# Nanobody variants against an actinomycete recombinase domain

A glutamate stands out on the target, a charged side chain on a helix whose neighbouring surface is mostly hydrophobic. It belongs to a resolvase/invertase-type recombinase catalytic domain-containing protein from Actinomycetes, and the binder is a 123-residue nanobody. Every structure and binding outcome here is computed rather than measured.

Target sequence: MPSSEKEPAYGYLRLIDVPDDEVEVLEKQLREYAHAHNLRLLDIHHDRGRGLSVGQVVAMLQRGGIQHLVVPSLEHVSSHPIVRMVFCEAVYLDAGAEVHEVLGEQDQSEHSD

Starting nanobody: AVQLQASGGGFVQPGGSLRLSCAASGFTSSIDAMGWFRQAPGKEREFVSAINRNTGRAYYADSVKGRFTISRDNSKNTVYLQMNSLRAEDTATYYCAAFKIDGGNLGDPEEYWGQGTQVTVSS

The two are predicted to dock like this:
């Protein structure tokens, strides 16, 4: 009998000048991803102004005991490639969690064209 | 408080190789990542490669994968970019950069930039 226990997850949206209807689309995408991947999406953090730091995201995950963070894409989280790299590694190493990109489910290595 | 010195640029024929170096000095203990960006005249600065200083994990722009290799020597606070199979479109000023992520936010890290070193690929 295989276990189908859902693991808890948080979502994160960085929303600078994003219209309300676009926010709703992003929220729906996160919820659909979580459902399809057997995750229990407990909350979606809406970051509308001053951004969170890497450390603040790690602390949020640690306080919740959360090992899954769901975002639209890493580009959505930060347009800065170095921040994206350090962010993913800190989430993994310091929070013991995984970043899920709902808009980038495909293998990144296949993006050659 | 962080100074970056890039070197190793030059003139090379297509298909050739160059090795860039970037040494960091000053308050370097909190640097989380170092990397290379490039800018050709009339174009925006673009990401080339980066390395996480703590884990050693390397990242590359698609345009340079398989041709460029980034490496680090943390004891010298230095990163290197080995550029092989160079093409005319690689011609640009190459900038070394260092980033302190811990004190910033996801959209606005502390950034330190070197003066740049010219790479020219022409026959």
């Amino acid at each position: 009998m295989p276990s189908s226990e859902k693991e808890p997850a948080y979502g994160y949206l960085r929303l600078i000048d994003v219209p309300d209807d676009e926010v709703e689309v992003l929220e729906k995408q996160l919820r659909e991803y979580a459902h399809a991947h057997n995750l229990r999406l407990l909350d979606i953090h809406h970051d509308r102004g001053r951004g969170l730091s890497v450390g603040q995201v790690v602390a949020m995950l640690q306080r919740g005991g959360i090992q899954h963070l769901v975002v639209p894409s890493l580009e959505h989280v930060s347009s800065h490639p170095i921040v994206r790299m350090v962010f993913c590694e800190a989430v993994y190493l310091d929070a013991g969690a995984e970043v899920h990109e709902v808009l980038g489910e495909q293998d990144q290595s296949e993006h050659s064209d | 408080a962080v100074q970056l010195q890039a070197s190793g640029g030059g003139f090379v024929q297509p298909g050739g190789s160059l090795r860039l170096s970037c040494a960091a000095s000053g308050f370097t203990s909190s640097i989380d990542a170092m990397g290379w960006f490039r800018q050709a005249p009339g174009k925006e600065r673009e990401f080339v490669s980066a390395i996480n200083r703590n884990t050693g994990r390397a990242y590359y722009a698609d345009s340079v994968k398989g041709r460029f290799t980034i490496s680090r020597d943390n004891s010298k606070n230095t990163v290197y970019l080995q550029m092989n199979s160079l093409r005319a479109e690689d011609t640009a000023t190459y900038y070394c950069a260092a980033f302190k992520i811990d004190g910033g936010n996801l959209g606005d890290p502390e950034e330190y930039w070197g003066q740049g070193t010219q790479v020219t690929v022409s026959s």

Numbering runs sequentially along each chain, without an antibody scheme. The glutamate is target E89, which takes hydrogen bonds from N52, T55 and Y59 of the binder's CDR2. Framework residues F37 and F47 rest against target P81 and I82, while CDR3 reaches from target H80 to the loop around L52. Each variant is compared with the reference, the best design so far, which at first is the starting nanobody.

## I101→Y/G104→E

The I101→Y/G104→E variant is predicted to bind about as well as the reference. In CDR3, I101 lies against target V54, V83 and V86, whereas the tyrosine only grazes V86. E104 adds a main-chain hydrogen bond to target V54, but the binder shifts and its L106 loses several contacts. Gains and losses may cancel, and neither mutation is kept.

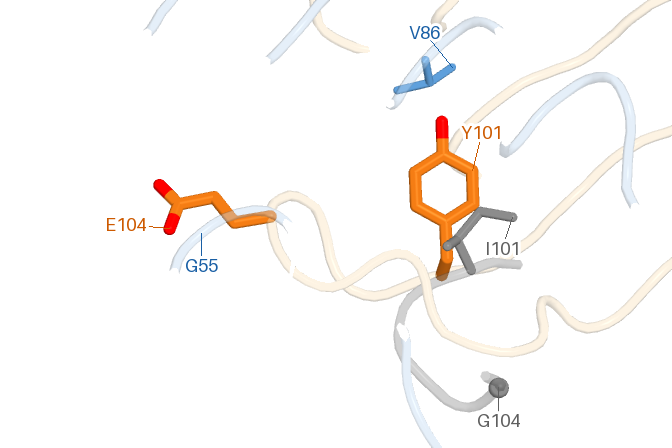
I101→Y/G104→E near target G55 and V86, with the old binder laid onto the new pose, old side chains gray, new ones orange and target residues blue. These views use one predicted model apiece and draw its polar contacts as dashes; the text counts only contacts that most of the models share.

## I51→P/F99→E

Introducing I51→P/F99→E severely impairs predicted binding. In the reference, I51 of CDR2 brushes target M85, and F99 of CDR3 rests on target H80 and I82. The variant cannot be placed reliably, so there are no new contacts to read. Proline could distort the strand, and glutamate could put a charge against a hydrophobic surface, but their effects cannot be separated. Both are dropped.

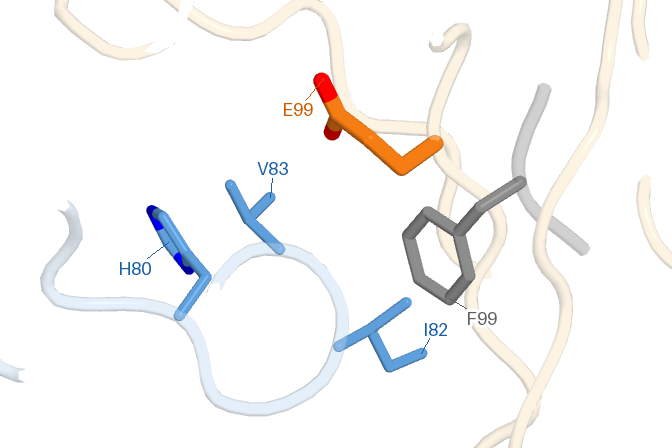
F99→E with target H80, I82 and V83.

## F99→V

In the modelled complex, F99→V is an affinity-enhancing mutation. Valine keeps the contact with target I82 and gives up H80, which binder F37 now reaches, while binder L106 loses target V83. A smaller hydrophobic side chain may let the framework settle more comfortably against the target. This variant becomes the reference.

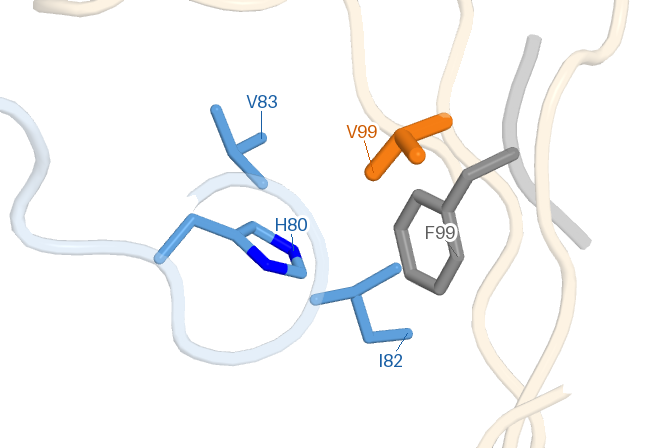
F99→V with target H80, I82 and V83.

## P109→S

The P109→S variant is predicted to bind worse. This CDR3 proline sits against target H80 and V83, and serine retains only V83. Binder I101 and L106 also lose contacts, although V99 gains one. The ring probably supplies both a packing surface and some restraint on the loop, and the reference keeps it.

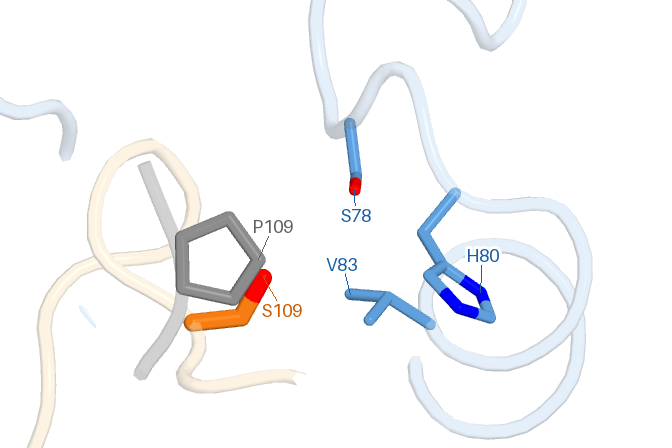
P109→S beside target S78, H80 and V83.

## A97→W/D102→G

Together, A97→W/D102→G impair computed binding. At the base of CDR3, alanine scarcely reaches target I82, while tryptophan presses on both H80 and I82. Binder position 102 trades a faint contact with target G55 for one with S53. The nanobody moves, taking its F37 off target P81 and I82 and its F47 off P81. The indole may crowd the framework away, or glycine may loosen the loop. Neither is kept.

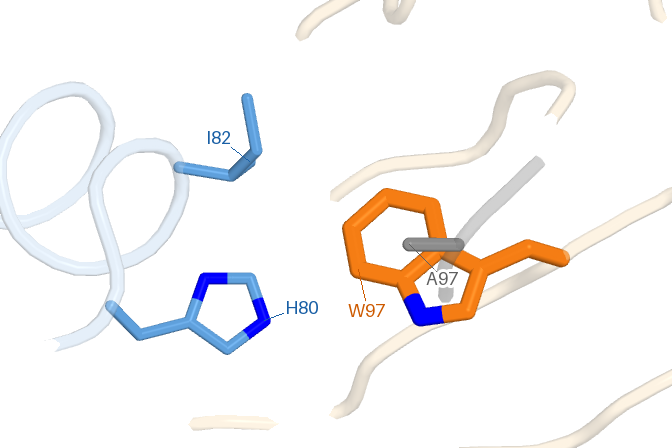
A97→W with target H80 and I82.

## N105→S

N105→S is expected to reduce affinity. Asparagine in CDR3 lies along target G51 and L52, and the shorter serine reaches only G51. In the shifted complex, binder G104 gains main-chain hydrogen bonds to target V54 and G55, but binder L106 loses target Y12, V77 and its bond to S78. Asparagine may help position this stretch of loop, and it stays.

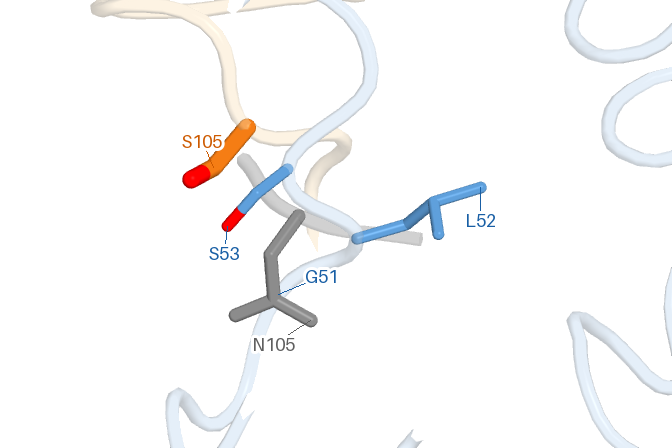
N105→S beside target G51, L52 and S53.

## R57→Y

The R57→Y variant binds better in the prediction. Arginine in CDR2 forms a salt bridge with target E89, and tyrosine gives that up while still lying against the glutamate. Binder T55 now reaches target L93, and binder D102 bonds to the backbone of target G55. Since E89 has other polar partners, an aromatic surface may be worth more here than a positive charge. Y57 joins V99 in the reference.

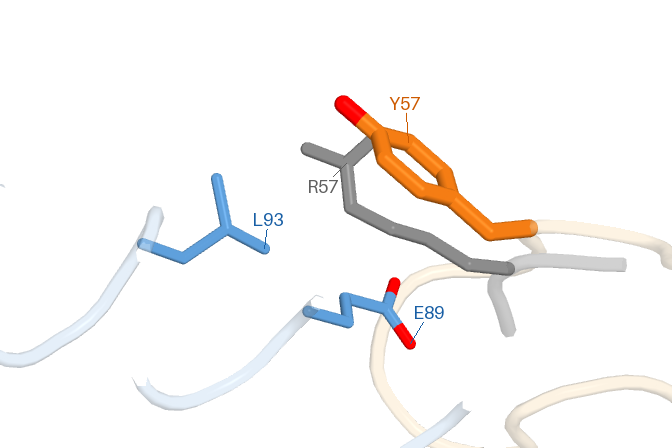
R57→Y with target E89 and L93.

## G104→N

Introducing G104→N has no appreciable effect on predicted binding. Glycine and asparagine alike only skim target S53, so the added amide seems to find little to do. The contacts just acquired by binder T55 and D102 disappear without evident cost, which suggests that they contribute little. The reference is unchanged.

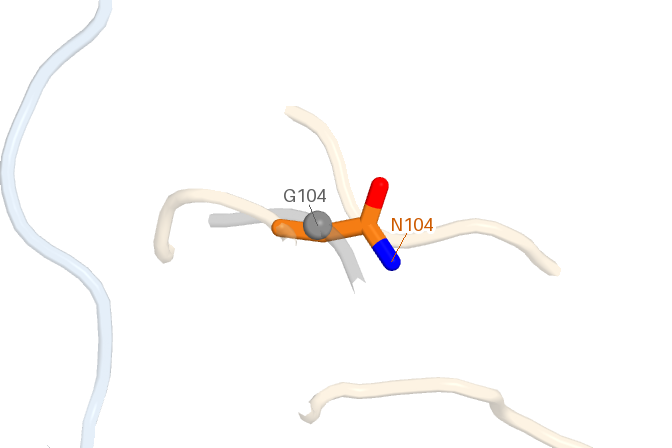
G104→N, with no target residue near enough to be drawn.

## P109→S in the Y57 background

With Y57 in place, P109→S lowers modelled affinity. Proline's packing against target H80 and V83 dwindles to a glancing contact with V83, and binder D102 loses its bond to target G55. The loss of H80 packing is common to both backgrounds and is a plausible cause. The mutation is set aside.

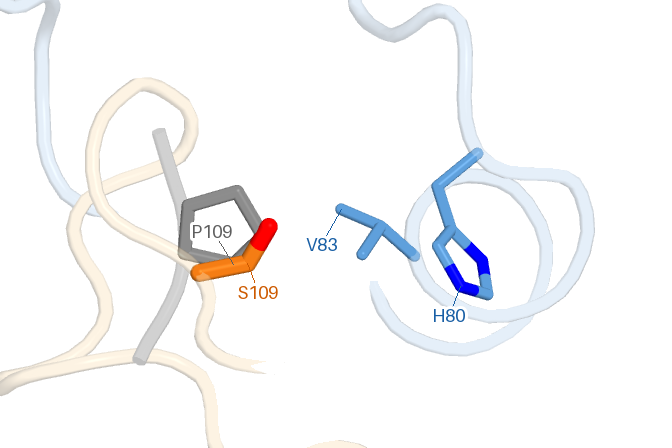
P109→S with target H80 and V83.

## G103→Y/P109→S

The G103→Y/P109→S variant is predicted to bind better. G103 in CDR3 has no stable partner, whereas tyrosine packs against target V54 and makes a main-chain hydrogen bond with it. S109 again only grazes target V83. Elsewhere, binder I101 releases target V54, while binder L106 regains target V83 and binder Y59 adds packing on target E89.

Because P109→S alone is unfavorable in this same background, the gain can be traced to Y103, which may fasten the loop to the target. Whether serine helps or hinders beside it is untested. Both mutations enter the reference.

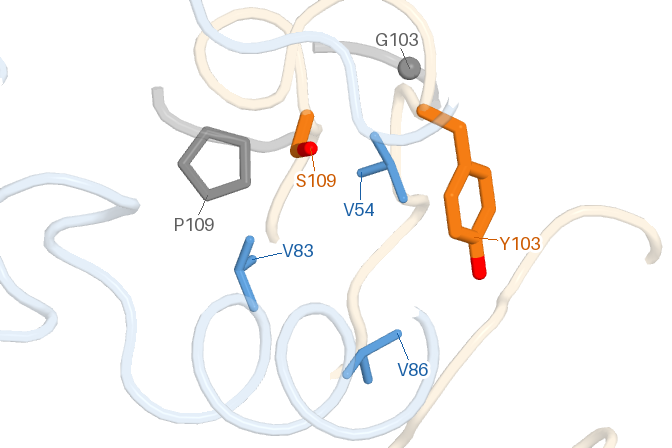
G103→Y/P109→S near target V54, V83 and V86, with the old binder laid onto the new pose.

## L106→V

In this binder, L106→V leaves computed binding about the same. The CDR3 leucine nestles among target L52, V54, V83 and F87, and valine contacts V77 instead. Both keep the main-chain hydrogen bond with target L52. That bond and a hydrophobic side chain may be enough, with some freedom in the exact packing. Leucine stays.

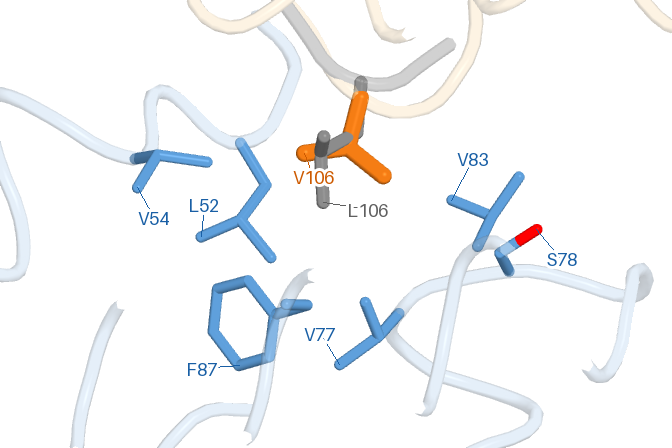
L106→V among target L52, V54, V77, S78, V83 and F87.

## Y59→N/N105→F

Y59→N/N105→F sharply reduces predicted affinity. In CDR2, N59 still touches target M85 but lacks the tyrosine's packing and hydrogen bond with E89. In CDR3, F105 spreads over target R50, G51 and L52, but cannot make the hydrogen bond that N105 offers the R50 backbone in this reference. The binder also shifts, rearranging contacts at its F47, Y57 and V99. Two polar contacts go at once, so this variant alone cannot apportion the loss. It is discarded.

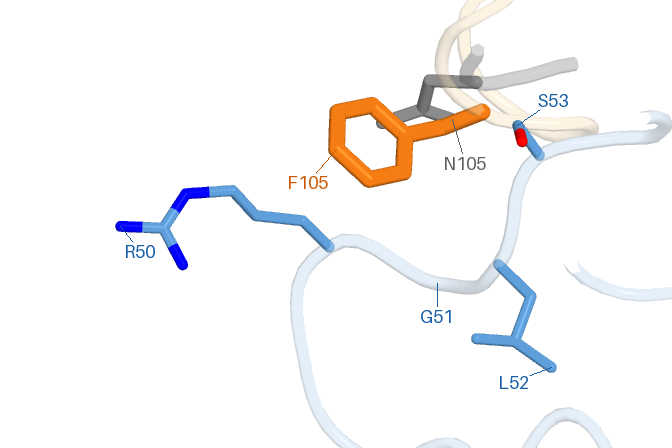
N105→F beside target R50, G51, L52 and S53.

## A58→I

The A58→I variant is expected to bind about as well as the reference. This CDR2 alanine brushes target S112, and isoleucine finds no lasting partner, consistent with a peripheral position. Binder Y103 gains target V86, while binder E111 loses its hydrogen bond to target H80. Alanine is retained.

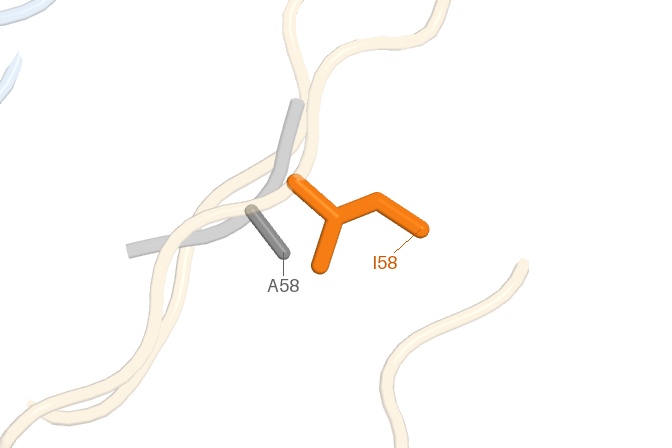
A58→I, with no target residue close enough to show.

## G104→S

Introducing G104→S makes little difference to modelled binding. Serine skims target L52 and S53 just as glycine does, and the other contacts hold. As with asparagine, the loop seems to accommodate a side chain here without using it. The reference keeps glycine.

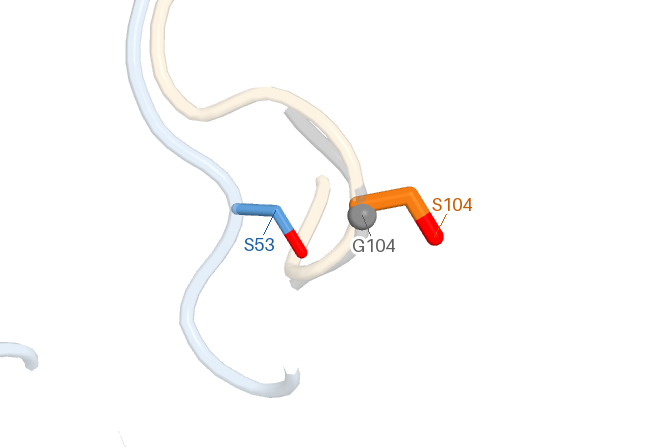
G104→S beside target S53.

## N105→D

For the predicted complex, N105→D is an affinity-reducing mutation. Aspartate preserves the packing on target G51 but loses the hydrogen bond to the R50 backbone. The two side chains are nearly the same shape, but only asparagine can donate a hydrogen bond to a carbonyl. The missing donor, perhaps with the cost of desolvating a charge, is the likely explanation. N105 stays.

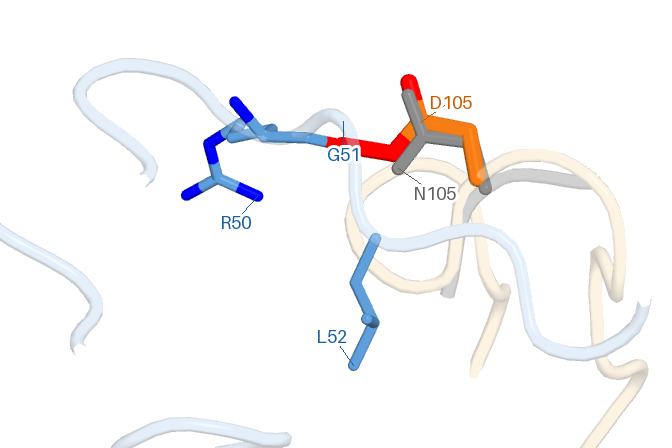
N105→D with target R50, G51 and L52.

## Y57→H/N105→L

The Y57→H/N105→L variant is predicted to bind far worse. Histidine keeps the tyrosine's contacts with target E89 and L93 and adds a hydrogen bond to E89, but no longer reaches D113. Leucine lies against target R50 and G51 without the asparagine's bond to the backbone. That fits the other replacements of binder N105, although histidine may share responsibility. Neither is kept.

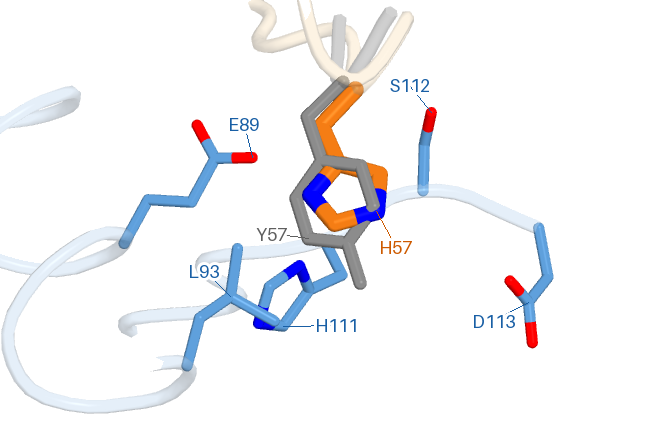
Y57→H with target E89, L93, H111, S112 and D113.

## Y59→N

On its own, Y59→N leaves predicted binding essentially unchanged. Asparagine holds on to target M85 and loses E89, while binder A50 and Y57 gain contacts with M85 that may compensate. The large loss with Y59→N/N105→F therefore points to F105, either alone or in combination with N59. The reference keeps tyrosine.

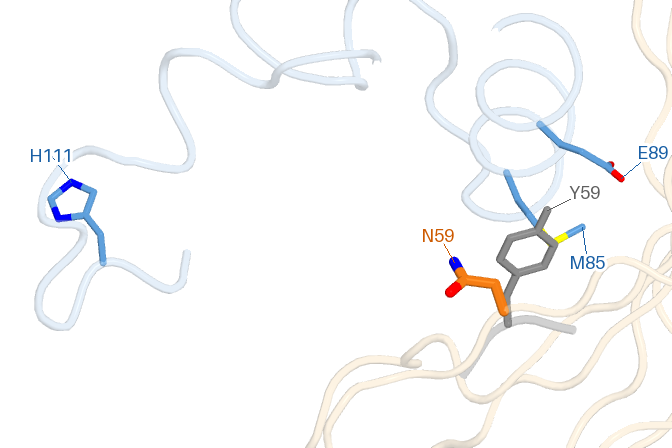
Y59→N with target M85, E89 and H111.

## F99→V/R57→Y/G103→Y/P109→S

The best design overall carries these four mutations and is predicted to bind far better than the starting nanobody, with a confidently modelled interface.

Final nanobody: AVQLQASGGGFVQPGGSLRLSCAASGFTSSIDAMGWFRQAPGKEREFVSAINRNTGYAYYADSVKGRFTISRDNSKNTVYLQMNSLRAEDTATYYCAAVKIDYGNLGDSEEYWGQGTQVTVSS

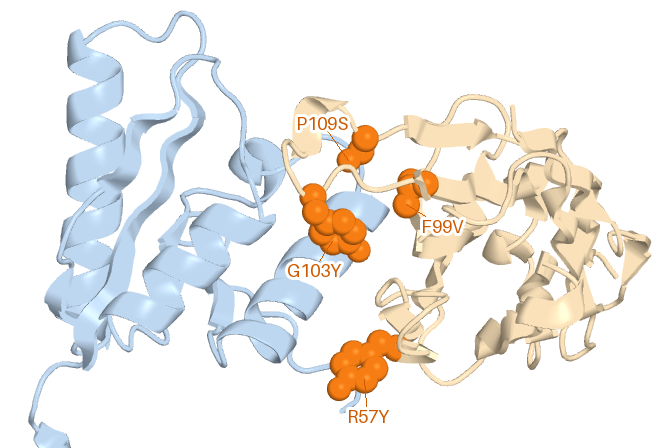
The whole final complex, with the target pale blue, the binder pale orange and the side chains that differ from the start as orange spheres.

## What this target wants from a binder

The predictions favor a hydrophobic centre with polar contacts on either side. Binder F37, F47, A50 and V99 cover the target surface from H80 to M85, with compact valine preferred to phenylalanine at 99. Around target E89, binder N52, T55 and Y59 supply hydrogen bonds, though the one from Y59 appears dispensable. At binder position 57, tyrosine is favored over a salt-bridging arginine.

Along target R50 to V54, the models favor a CDR3 that bonds to the backbone. Binder Y103 combines such a bond with aromatic packing, and position 106 accepts leucine or valine while keeping its own. Position 105 is best left as asparagine, since every variant that replaces it has weaker predicted binding. Binder positions 58 and 104 tolerate the substitutions tried.

The changes to avoid are losing the amide at binder 105, replacing P109 with serine in the absence of Y103, and the pairs I51→P/F99→E and A97→W/D102→G, whose individual effects remain unresolved.